Designing a minibinder against the ssDNA binding protein of Wphvirus

Target, the Wphvirus ssDNA binding protein: MDKLISVVSNGEHGADKDKLNVEYYGNEDRVKFTVIEDIGNTFPYEKSTKLSYKQLEKFIYKLTKTTEKFREKLDDDTVSNGYISVKERFVKKNSRASLSVWASGGEIGIAVNPDNATCAVMFMTVDKAEDLTMQLIELAELLEGGN

Starting binder: NEEDKELAAELIQQFKGLIAEGVKADRNLYAMADELQEYKETGSSDAKEILKILVDSGKRRASNYSEEIREFINNVQKFLDKLDN

The two are predicted to dock like this:
Amino acid sequence: MDKLISVVSNGEHGADKDKLNVEYYGNEDRVKFTVIEDIGNTFPYEKSTKLSYKQLEKFIYKLTKTTEKFREKLDDDTVSNGYISVKERFVKKNSRASLSVWASGGEIGIAVNPDNATCAVMFMTVDKAEDLTMQLIELAELLEGGN
Amino acid sequence: NEEDKELAAELIQQFKGLIAEGVKADRNLYAMADELQEYKETGSSDAKEILKILVDSGKRRASNYSEEIREFINNVQKFLDKLDN
């Protein structure tokens, strides 16, 4: 594992420990997205999927557009922190798996479904989604330039 | 008496965890409401797919939340029983 990006949901109250991990494996030329649902004291519930470079670029584009559109709605609405719905979203599947990003319920949602049966879901603030976007762009640039 | 105060402190920590689970469940419900509204307005296939994701996750969250609520209430009952002895 040559690079790790980690985003903790950790809301204002500090108790939400759902997590997204993005792991680069240089020898595999793949990027692994893992969503972990922290469900109390039991075993963590998690799902993962691997993206090629092309799939990563497509996801970055969709995350960027979703995040930008959601930020625009937040800035235009003087009613803070409400249930702001953004109609722009990304749902993407390959033959058996999907990695989804959307904005609803006042936050950015990310879900991993590795087998078209069950998924793991986490939510993050728009600030965390913007930071994730920047880190993923840096990762994509590394992959583009290297072998 | 000091033991009782420590037990109360432990229950307060459990309550904070319970609130966090409630927040997660609420996020899921609000997201479902938003997607239902989108589907009503547009018939969006994307909204339908997100709803499937949210329902799957929501069932899991609701089950866990229900169990944690019961456990917390039972623990408070045990605490009250201990205080009465």

The structures and binding effects described here, however plausible, are computed predictions and not measurements.

1. What does K16D/N28R/I53M do to the starting design's binding? Prediction: Enhanced binding. A design with no reliable pose now has one. Binder Met53, on helix 3, rests against target Ser100, Ala111 and Cys119, small residues that may suit its flexible chain. Binder Arg28 grazes target Phe123, and binder Asp16 finds no lasting partner. No mutation can be credited alone, and all three carry forward in the incumbent, the best design so far.

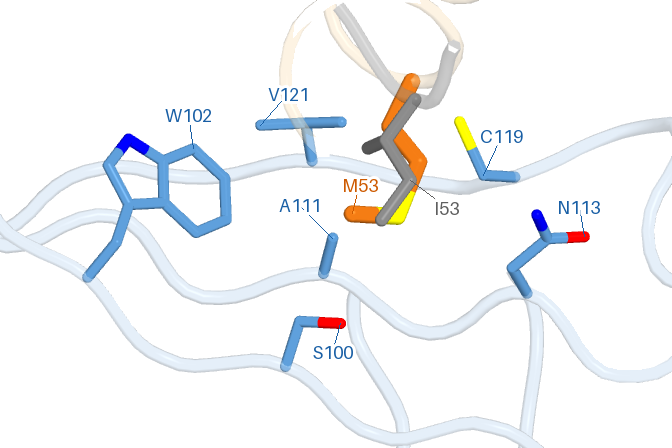
I53M beside target Ser100, Ala111 and Cys119, with the old side chain gray, the new one orange and target residues blue. These views use one predicted model apiece and draw its polar contacts as dashes; the discussion ignores those that don't recur across predictions.

2. Is the binder worse than the incumbent after I19Y/R60K? Prediction: Yes, far worse. In the incumbent, Ile19 touches target His13, while Arg60 forms a salt bridge with target Glu37, lies against Tyr45 and hydrogen-bonds to the Cys119 backbone. The variant cannot be placed reliably. Lysine may fail to replace arginine's flat, multiply bonding tip, though I19Y could also be responsible.

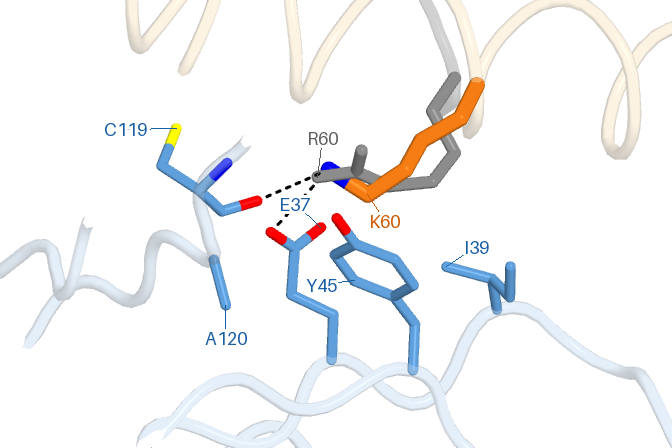
R60K with target Glu37, Tyr45 and Cys119.

3. Would D34W/E35D bind better or worse than the incumbent? Prediction: Worse. On helix 2, Trp34 adds contact with target Tyr83 but gives up aspartate's hydrogen bond to the target Gly105 backbone. Binder Asp35 keeps the bond to target Ser104 but loses glutamate's salt bridge to Arg89, perhaps for lack of reach. The pose also shifts.

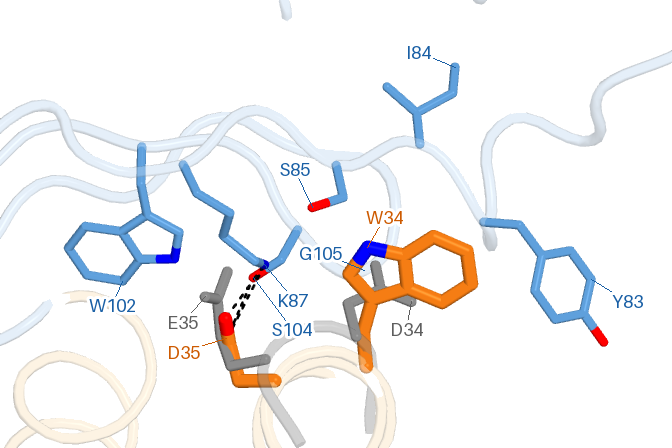
D34W/E35D with target Tyr83, Ser85, Ser104 and Gly105.

4. Should one expect A20Y/Y30H/R60K to bind less well than the incumbent? Prediction: Yes, weaker binding is expected. The incumbent's Ala20 sits against target Ala15, and its Tyr30 against target Tyr83; the variant has no dependable pose. A second setback with Lys60 suggests that arginine matters there, although neither step isolates it.

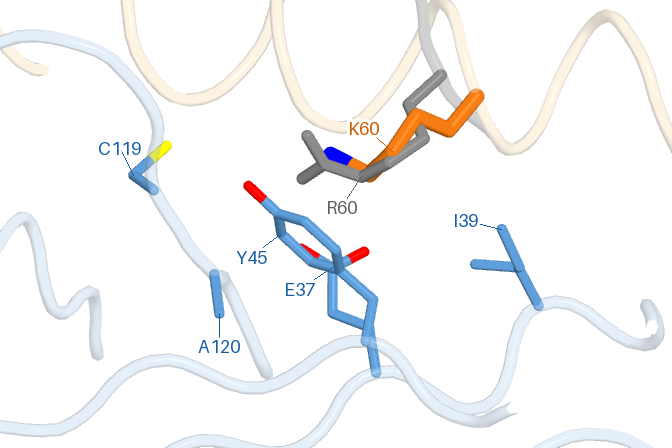
R60K among target Glu37, Ile39, Tyr45 and Cys119.

5. How does A33I/E38D affect binding? Prediction: It is essentially unaltered. Binder position 33 makes no persistent contact either way. Binder Asp38 forms a salt bridge with target Lys87, which glutamate only brushed, but salt bridges to target Arg89 and Lys93 disappear elsewhere. Gains and losses may cancel, and the incumbent stays.

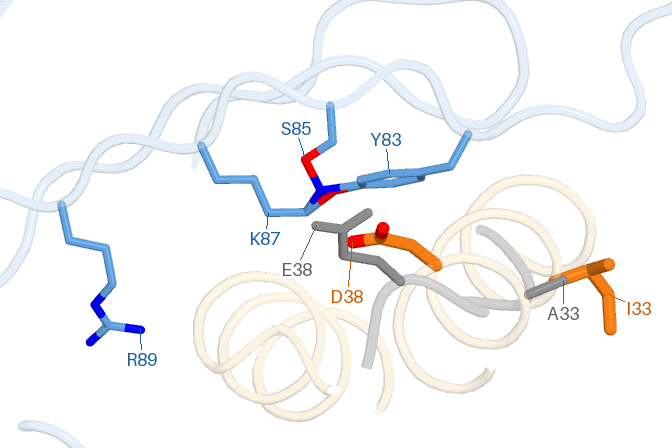
A33I/E38D with target Tyr83, Lys87 and Arg89.

6. Does K24S/R60Y make a worse binder than the incumbent? Prediction: Yes, it binds worse. In a binder loop, Ser24 loses lysine's salt bridge to target Asp16. Binder Tyr60 lies against target Ile39 and Tyr45 but lacks arginine's bonds to Glu37 and Cys119. Removing two positive charges beside an acidic surface is a plausible cause, even though other binder arginines form new bridges there.

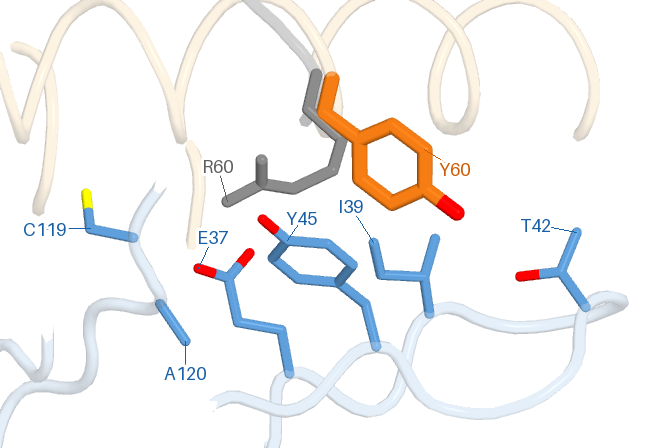
R60Y with target Glu37, Ile39 and Tyr45.

7. Would binding be better or worse with D16W/L54G? Prediction: Far worse than the incumbent's. Binder Leu54 was resting on target Phe123, while binder Asp16 had no regular partner. No trustworthy pose remains. Glycine removes a hydrophobic side chain and may loosen helix 3, but the tryptophan could contribute too.

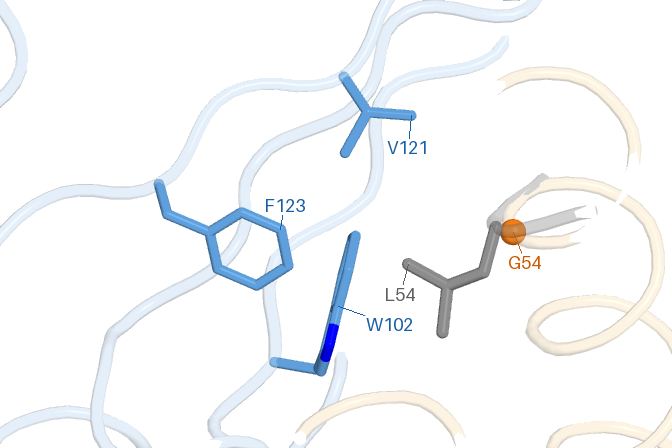
L54G, laid onto the earlier design's pose, with target Trp102, Val121 and Phe123.

8. Would one anticipate weaker binding from S57E than from the incumbent? Prediction: Yes, weaker binding is anticipated. Binder Ser57 hydrogen-bonds to target Glu37 and fits against Val121; with glutamate, the pose becomes uncertain. The longer, negative side chain probably crowds this spot and repels target Glu37.

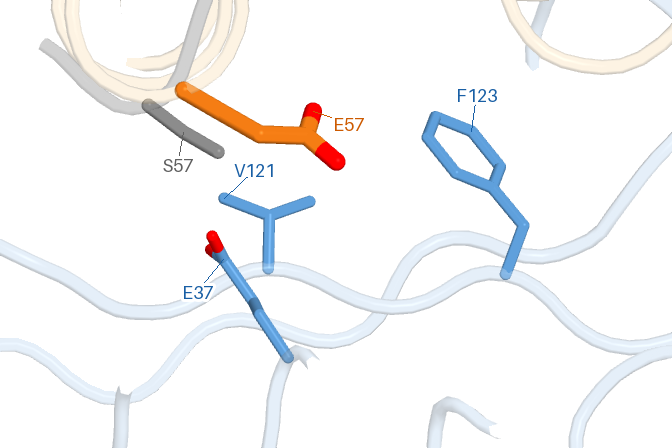
S57E with target Glu37, Val121 and Phe123.

9. What is the consequence of A20S/Y30N/I50Y? Prediction: Reduced binding. Binder Ser20 and Asn30 lose their predecessors' contacts with target Ala15 and Tyr83. Binder Tyr50 still meets target Trp102, but trades Arg89 for Lys87 and a hydrogen bond to the Val86 backbone. The pose moves and salt bridges break elsewhere, so the cause is hard to assign.

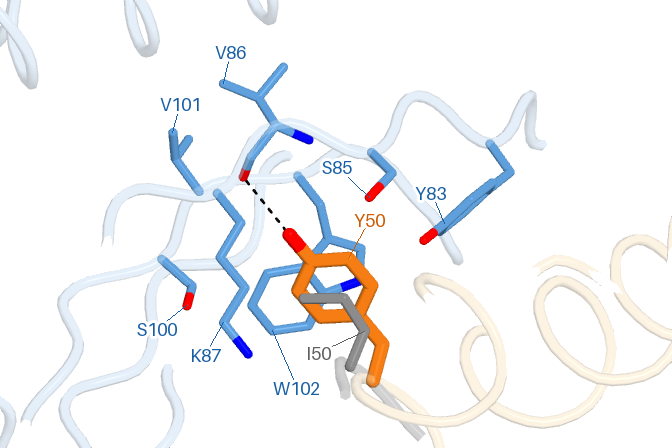
I50Y with target Val86, Lys87 and Trp102.

10. Is the binder worse than the incumbent after D16R/D46R/S57L? Prediction: Yes, much worse. No convincing pose emerges. Binder Asp46 was at the edge of target Arg89, where an arginine may be repelled, and Leu57 cannot make serine's hydrogen bond to target Glu37. Neither effect is separated from that of D16R.

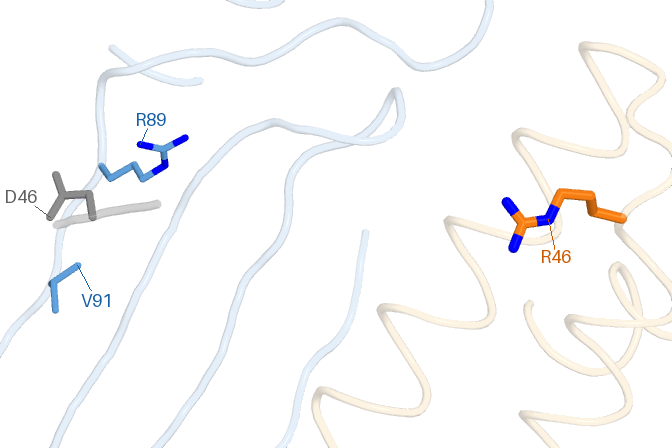
D46R, laid onto the earlier design's pose, with target Arg89 and Val91.

11. Would R27T/R61Y bind better or worse than the incumbent? Prediction: Better. Binder Thr27 exchanges arginine's hydrogen bond to the target Gly105 backbone for contact with Phe123. Binder Arg28 also settles onto that ring and bonds to the target Val121 backbone. Binder Tyr61 replaces salt bridges to target Asp18 and Glu37 with a hydrogen bond to Asp18, and touches Glu37 and Ile39. Both mutations enter the incumbent, their separate effects unresolved.

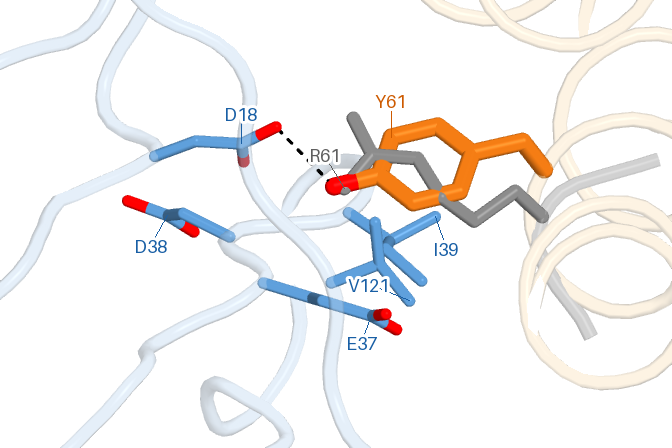
R61Y with target Asp18, Glu37 and Ile39.

12. Should E49A be expected to bind less well than the incumbent? Prediction: No, comparable binding is expected. By now binder Glu49 only skims target Arg89, and alanine makes no lasting contact, so there seems little to lose. The mutation is not kept.

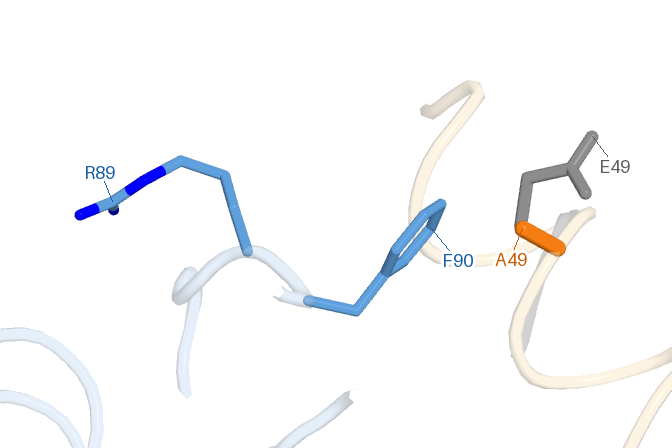
E49A with target Arg89 and Phe90.

13. What does E38D/N64Y do to binding? Prediction: It is greatly enhanced. Binder Tyr64 keeps asparagine's contact with target Ile39 and adds a hydrogen bond to its backbone. Binder Asp38 again pairs with target Lys87, while binder Lys24 loses its salt bridges. The neutral result with E38D in step 5 points toward the tyrosine, but the accompanying mutations differ, so credit remains shared. This becomes the incumbent.

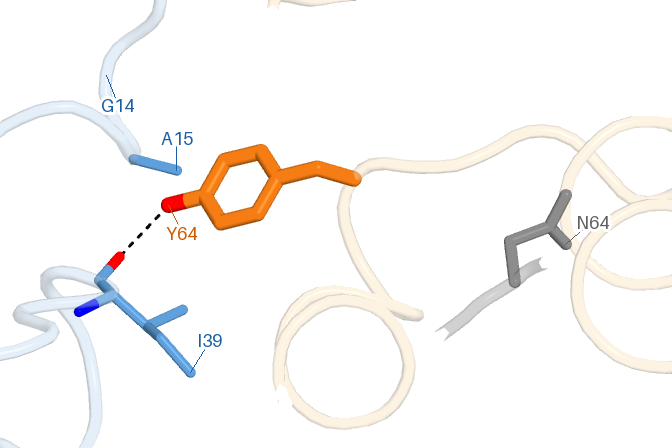
N64Y, with the old binder laid onto the new pose, beside target Gly14, Ala15 and Ile39.

14. Does Y61H leave the binder worse than the incumbent? Prediction: Yes, far worse. Binder Tyr61 touches target Ala15, Glu37 and Ile39 and hydrogen-bonds to Asp18, whereas His61 holds no stable contact. Histidine is probably too short to span this site and, being mostly neutral, offers its acids little attraction.

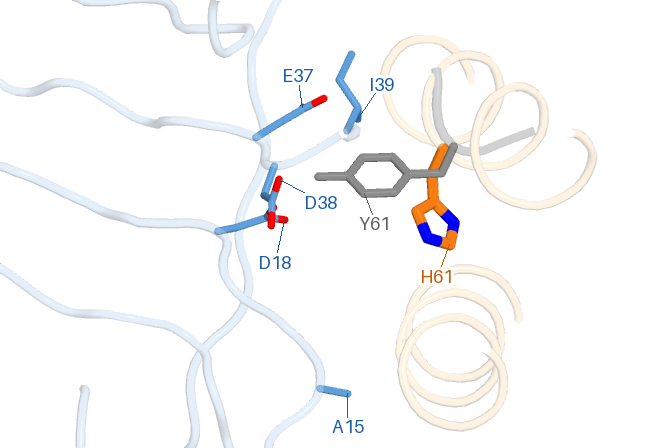
Y61H with target Ala15, Asp18, Glu37 and Ile39.

15. Would Y61R bind better or worse than the incumbent? Prediction: Better. The restored binder Arg61 forms salt bridges with target Asp16, Asp18 and Glu37 while still touching Ile39. A long, positive side chain appears to suit this acidic cluster, which hints that the gain in step 11 owed more to R27T. The variant becomes the incumbent.

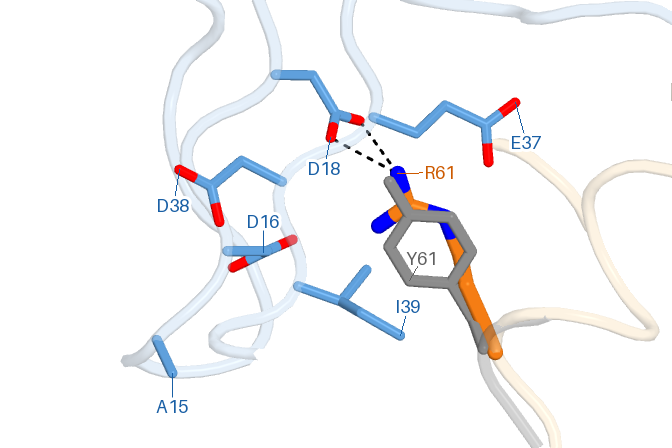
Y61R with target Asp16, Asp18, Glu37 and Ile39.

16. Would one anticipate weaker binding from D46N/R61Y than from the incumbent? Prediction: Yes, far weaker. The mutations remove the charges of binder Asp46, beside target Arg89, and binder Arg61, in the target's acidic cluster, and the pose is no longer well defined. This fits the preference for arginine in step 15, though D46N may add to the loss.

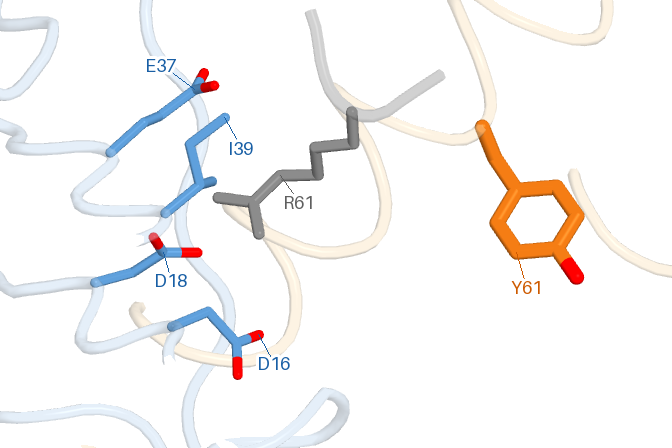
R61Y, laid onto the earlier design's pose, with target Asp16, Asp18, Glu37 and Ile39.

The best design overall comes from step 15 and carries K16D/R27T/N28R/E38D/I53M/N64Y. Its interface is modelled with confidence, and it is predicted to bind far better than the start.

Final binder: NEEDKELAAELIQQFDGLIAEGVKADTRLYAMADELQDYKETGSSDAKEILKMLVDSGKRRASYYSEEIREFINNVQKFLDKLDN

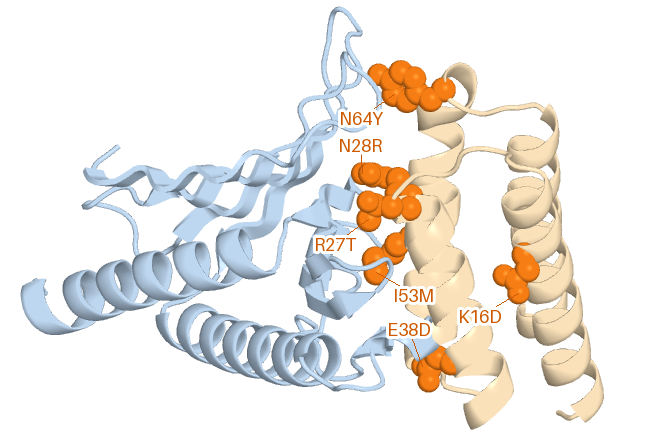
The whole final complex, with the target pale blue, the binder pale orange and side chains that differ from the start as orange spheres.

The predictions favor a binder whose helix 3 meets the target's acidic patch with arginines: Arg60 against target Glu37, Tyr45 and Cys119, and Arg61 among target Asp16, Asp18 and Glu37. Nearby, they favor a small hydrogen-bonding serine at binder position 57 and a tyrosine at 64, against target Ile39. Hydrophobic binder Ile50, Met53 and Leu54 cover target Trp102, Ala111 and Phe123. On helix 2, Thr27 and Arg28 also meet target Phe123, while acidic binder Asp34, Glu35 and Asp38 bond to target Gly105, Ser104 and Lys87, respectively.

Among these preferences, only those at binder positions 57 and 61 rest on single mutations. There, the predictions argue against glutamate at 57 and histidine at 61, and rank tyrosine below arginine at 61. Less certainly, they disfavor replacing binder Arg60, putting glycine at 54, adding bulky aromatics at 19, 20, 34 or 50, and removing the negative charge at 46.